Client: The target is a bacterial UPF0033 domain-containing protein: MSQRHVLDCHRLLCPLPVIRVQDRVAQLAPGDELEAVCTDSGALSDIPAWCRLNGHQVLETRENDGEYVVVLRVGGDPA

The starting minibinder is: LRRLNRALLLTKQIDQIDVSKDPGAFEKKLKMREKTIKEMFRNDMGNPDIRTLFRSFMRHFRVYRKMLRDVRAGKPPSKYHQNQ

Consultant: All structures and outcomes here are computed rather than measured, so real binding may differ.

Client: Weaker or stronger: the binder with p.Asn5Ser, p.Leu8Ile and p.Asp15Leu?

Consultant: Neither, by prediction, so the parent sequence stays. In helix 1, binder Ile8 keeps target Ile19 but trades Val18 for Gln22, which the shorter binder Ser5 now only grazes. Binder Leu15 finds no lasting partner.

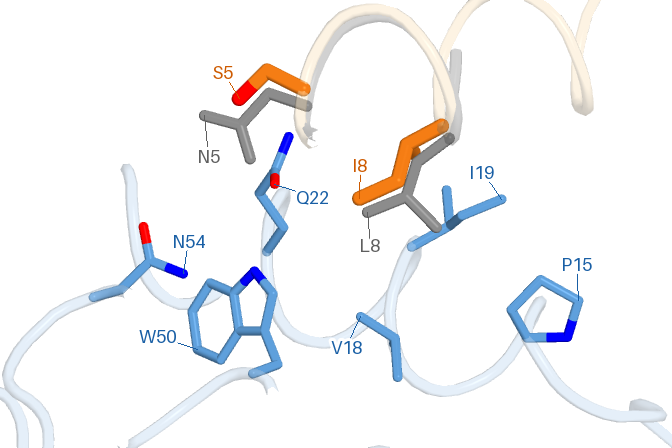
p.Leu8Ile and p.Asn5Ser near target Val18, Ile19 and Gln22, with old side chains gray, new ones orange and target residues blue. The close-ups each come from a single predicted structure, whose polar contacts are dashed; the discussion ignores those that don't recur across predictions.

Client: Does it bind better with p.Lys12His, p.Ser56Gln and p.Arg59Glu?

Consultant: No, it is predicted to bind far worse, and cannot be placed reliably. In the parent sequence, Lys12 forms a salt bridge with target Asp23, and Ser56, in helix 3, hydrogen-bonds to target Asp46. Disrupting either could contribute.

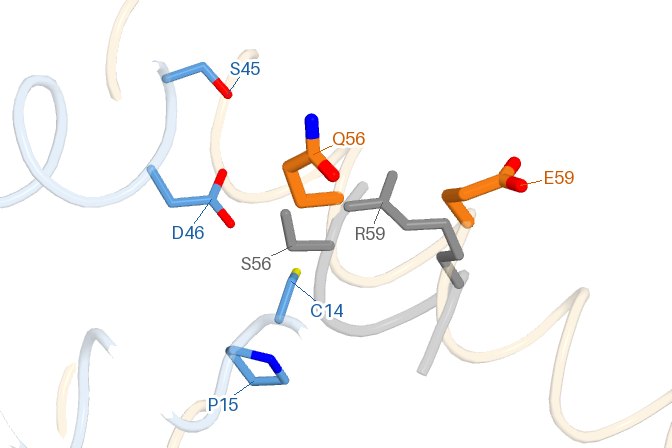
p.Ser56Gln and p.Arg59Glu with target Cys14, Pro15 and Asp46.

Client: Is a mutant with p.Leu1Ile, p.Lys12Arg and p.Leu53Ile likely to gain or lose affinity?

Consultant: Likely neither; predicted affinity holds, and the parent sequence stays. Binder Arg12, still positive, preserves the bridge to target Asp23. Binder Ile53 remains against target Trp50 while exchanging Asp46 for Ala49.

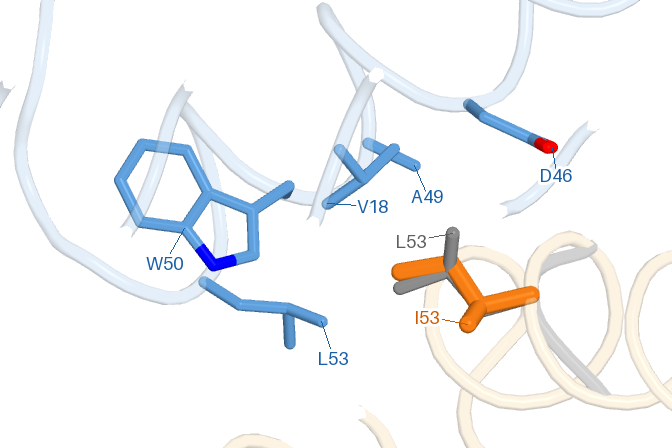
p.Leu53Ile with target Asp46, Ala49 and Trp50.

Client: Is it true that p.Arg33Met, p.Thr52Ile, p.Gln82Tyr and p.Asn83His would leave binding unaffected?

Consultant: No, predicted binding rises sharply, and this becomes the parent sequence. Where Gln82 in the binder's tail only skims the surface, tyrosine lies against target Leu13, Thr39 and Asp40 and hydrogen-bonds to the Thr39 backbone. Binder Ile52 offers target Ser45 and Ala49 a more hydrophobic partner, and binder Arg59 gains a salt bridge to target Asp40. Individual contributions cannot be separated.

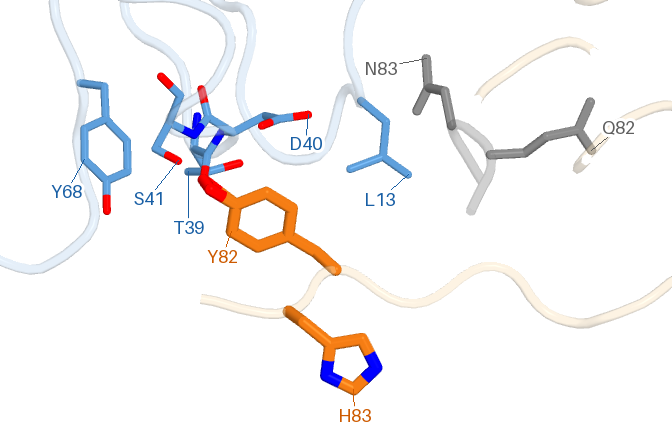
p.Gln82Tyr and p.Asn83His with target Leu13, Thr39 and Asp40, the old binder overlaid on the new pose.

Client: Weaker or stronger with p.Leu8Gln, p.Asp49Phe, p.Phe57Ile and p.Tyr80Ala?

Consultant: Much weaker, as modelled, and the binder sits differently. Its residue 49 loses the salt bridge to target Arg52 and meets Gln22 and Trp50 instead. Binder Gln8 leaves target Val18 and Ile19, a hydrophobic patch that probably suits a polar amide poorly.

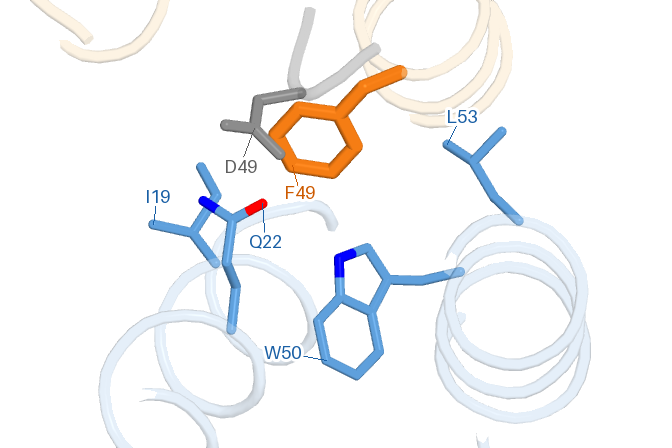
p.Asp49Phe with target Gln22 and Trp50, the old binder overlaid on the new pose.

Client: Is binding better with p.Phe57Leu, p.His60Met and p.Val63Ile?

Consultant: No, the prediction is far worse. In helix 3, binder His60 touches target Leu13, Pro15 and Leu16 and hydrogen-bonds to the Cys14 backbone; here methionine keeps only Pro15. Binder Leu57 retains target Pro15, and binder Ile63 brushes target Leu13. Reduced coverage of this loop may be the cost.

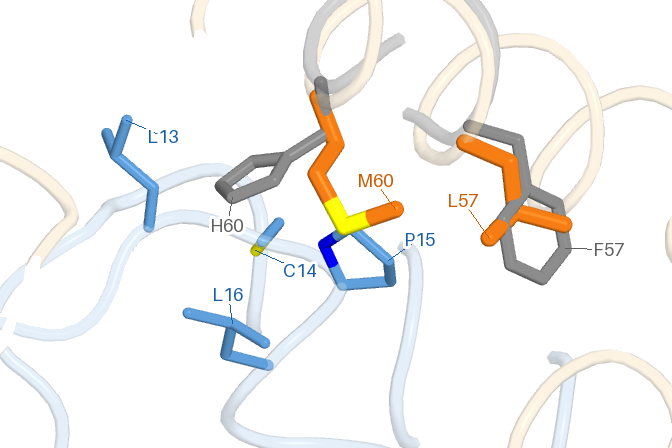
p.His60Met and p.Phe57Leu with target Leu13 through Leu16.

Client: Should p.Leu1Ala, p.Leu4Trp and p.His60Lys gain or lose affinity?

Consultant: A large loss is expected. Binder Trp4 reaches target Trp50, but binder Lys60 gives up target Leu13 and the Cys14 hydrogen bond. Binder Ser56 also slips off target Cys14 and Pro15. This largely nonpolar loop may accommodate a charge poorly.

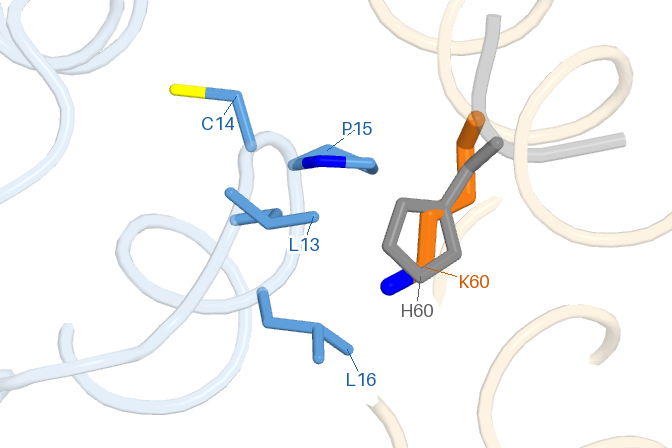
p.His60Lys with target Leu13 through Leu16.

Client: Would p.Lys12Ile, p.Asp15Thr and p.Tyr82Asn leave binding unaffected?

Consultant: No, computed binding drops steeply. Binder Ile12 still touches target Ile19 but has no charge to pair with Asp23. Binder Thr15 loses target Leu16, and the small binder Asn82 keeps none of tyrosine's contacts. Any of these could matter.

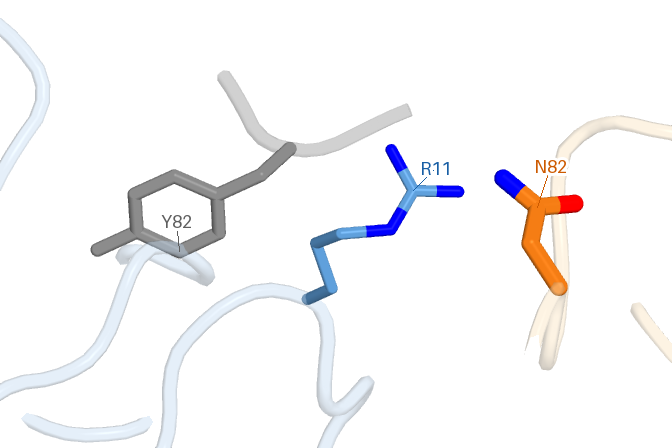
p.Tyr82Asn with target Arg11, the old binder overlaid on the new pose.

Client: Weaker or stronger with p.Ile52Met, p.Leu53Ile and p.Tyr82Val?

Consultant: Far weaker, by prediction. Binder Met52 loses target Ala49, and binder Val82, lacking ring and hydroxyl, loses target Leu13, Thr39 and Asp40. Since an earlier mutant tolerates p.Leu53Ile, the other substitutions are likelier causes.

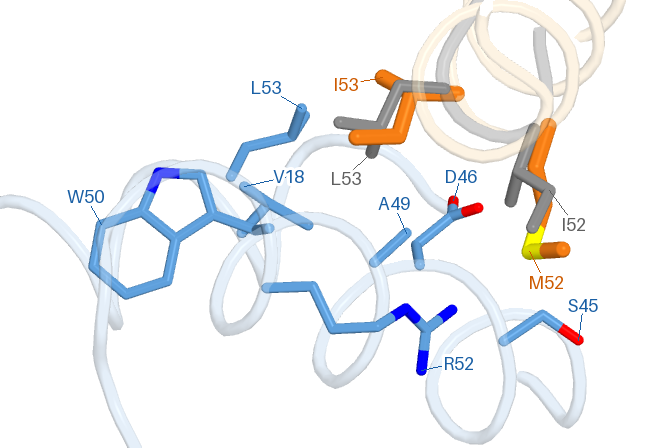
p.Leu53Ile and p.Ile52Met with target Ser45, Ala49 and Trp50.

Client: Does it bind better with p.Leu4Arg, p.Leu8Ala and p.Asp49Glu?

Consultant: No, modelled binding is much worse, with no dependable pose to explain why. Binder Ala8 may be too small to cover target Val18 and Ile19, while binder Glu49 keeps the charge facing target Arg52 but lengthens its reach.

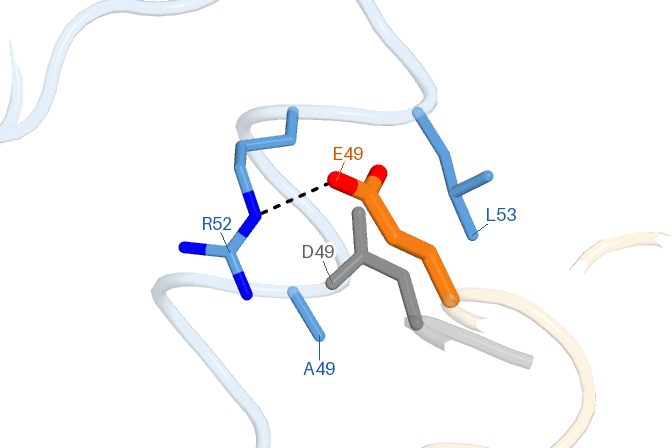
p.Asp49Glu with target Ala49, Arg52 and Leu53.

Client: Assess whether p.Arg3Tyr, p.Phe57Leu and p.Lys75Gly would gain or lose affinity.

Consultant: A gain is predicted, making this the parent sequence. Binder Leu57 rests on target Pro15 as phenylalanine does, so a ring seems unnecessary. Binder positions 3 and 75 make no lasting contact, though its Leu1 now settles against target Leu53. The contacts do not clearly explain the gain.

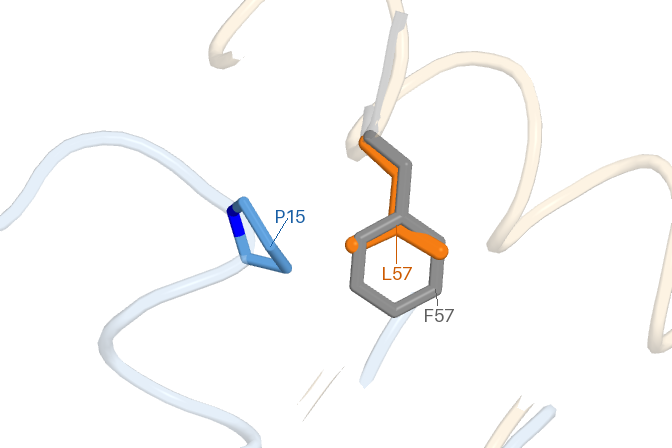
p.Phe57Leu with target Pro15.

Client: Is binding unaffected by p.Met40Leu, p.His60Met and p.Val63Ile?

Consultant: No, it is expected to fall sharply. Binder Met60 again holds only target Pro15, and helix 1 loses contacts with target Leu16, Val18 and Ile19. Binder Leu40, in helix 2, is off the interface, so suspicion falls on the recurring pair at 60 and 63.

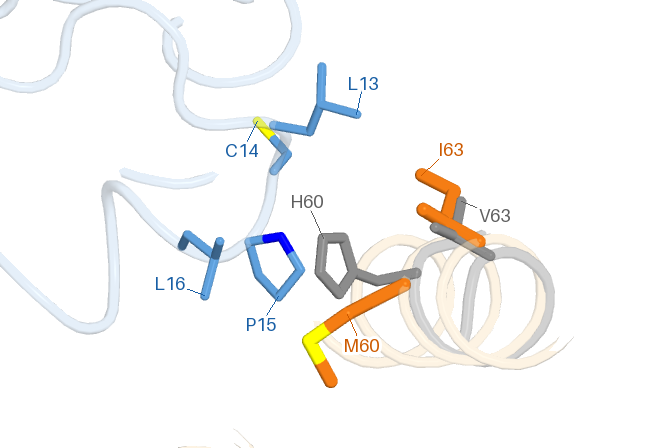
p.His60Met and p.Val63Ile with target Leu13 through Leu16.

Client: Weaker or stronger with p.Leu4Trp, p.Ile50Pro and p.Val63Ala?

Consultant: Much weaker in prediction, with the binder's placement uncertain. In the parent sequence, Ile50 leans on target Leu53. Proline lacks a backbone amide hydrogen and could distort helix 3, though its effect is not isolated.

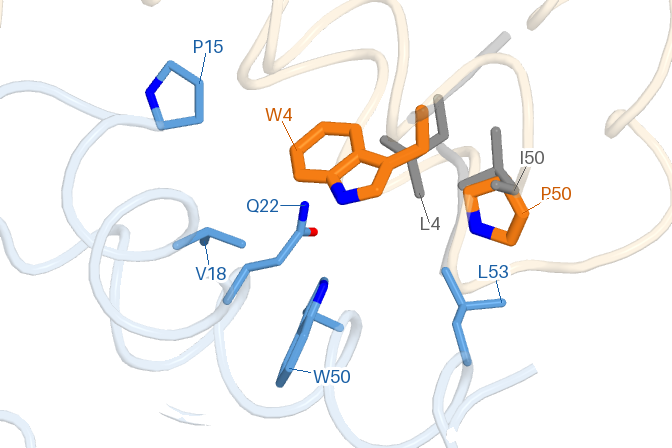
p.Leu4Trp and p.Ile50Pro with target Trp50 and Leu53.

Client: Does binding improve with p.Asp15Gly, p.Asp49Val and p.Ile52Tyr?

Consultant: No, it is computed to be far worse, and no trustworthy pose emerges. Binder Val49 cannot form a salt bridge with target Arg52, tyrosine may crowd target Ser45 and Ala49, and glycine may loosen helix 1.

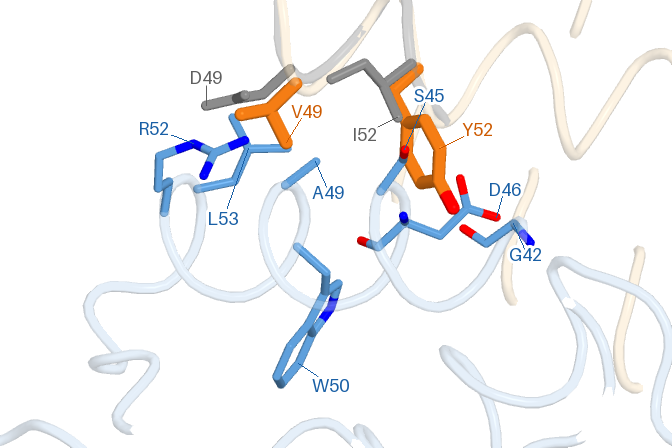
p.Asp49Val and p.Ile52Tyr with target Ser45, Ala49 and Arg52, the mutant overlaid on the earlier pose.

Client: Is affinity likely to rise or fall with p.Glu34Arg, p.Ile37Leu and p.His60Met?

Consultant: It is predicted to rise, and this becomes the parent sequence. Binder Met60 lacks the hydrogen bond to target Cys14 but now covers Leu13, Pro15 and Leu16, so packing may suffice. Both earlier Met60 mutants carry p.Val63Ile, which perhaps interferes. Alternatively, binder Arg34 and Leu37, off the interface in helix 2, may help indirectly.

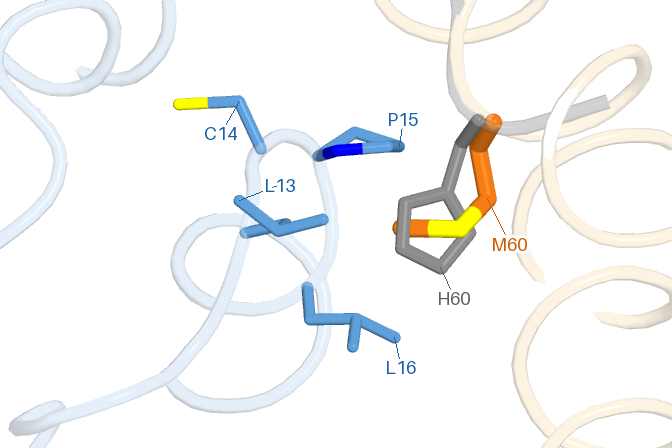
p.His60Met with target Leu13 through Leu16.

Client: Is it true that p.Leu4Ala, p.Thr11Ile and p.Lys12Asn would leave binding unchanged?

Consultant: No, predicted binding drops greatly. Binder Ile11 and Asn12 both touch target Ile19, but the Asp23 salt bridge disappears, and binder Leu57 leaves target Pro15. New contacts from the binder's tail apparently cannot compensate.

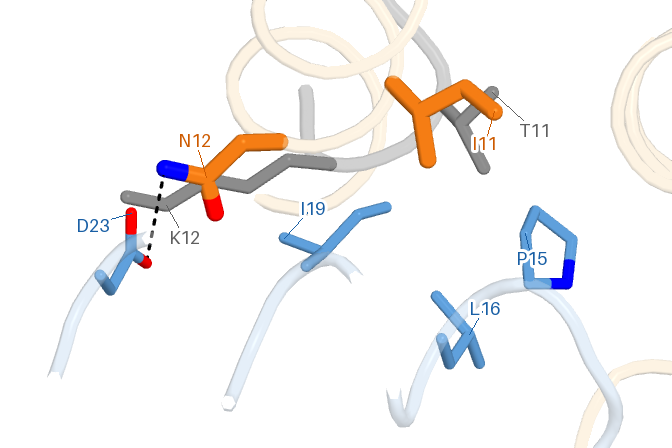
p.Thr11Ile and p.Lys12Asn with target Ile19 and Asp23.

Client: Which design comes out best?

Consultant: The one combining p.Arg3Tyr, p.Arg33Met, p.Glu34Arg, p.Ile37Leu, p.Thr52Ile, p.Phe57Leu, p.His60Met, p.Lys75Gly, p.Gln82Tyr and p.Asn83His. Its interface is confidently modelled, and it is predicted to far outperform the start: LRYLNRALLLTKQIDQIDVSKDPGAFEKKLKMMRKTLKEMFRNDMGNPDIRILFRSLMRMFRVYRKMLRDVRAGGPPSKYHYHQ

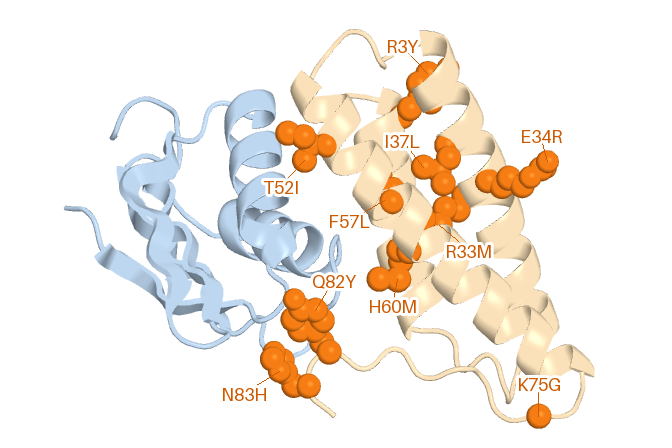
The final complex, with the target pale blue, the binder pale orange and changed side chains as orange spheres.

Client: What does this target want from a binder?

Consultant: The predictions favor hydrophobic packing flanked by salt bridges. The binder sets Leu8 against target Val18 and Ile19, Ile52 and Leu53 against the target helix bearing Ala49 and Trp50, and Leu57 and Met60 around target Pro15. Binder Asp49, Ser56 and Arg59 pair with target Arg52, Asp46 and Asp40, respectively, and binder position 12 seems to need a positive charge for target Asp23. Tyrosine appears favored at binder position 82, although the final tail makes its contacts through Tyr80 and His83.

The predictions argue against removing those charge pairs and, in the binder, against a small or polar residue at 8, proline at 50, lysine at 60, or Ile63 alongside Met60. Each warning is inferred from mutants carrying several substitutions.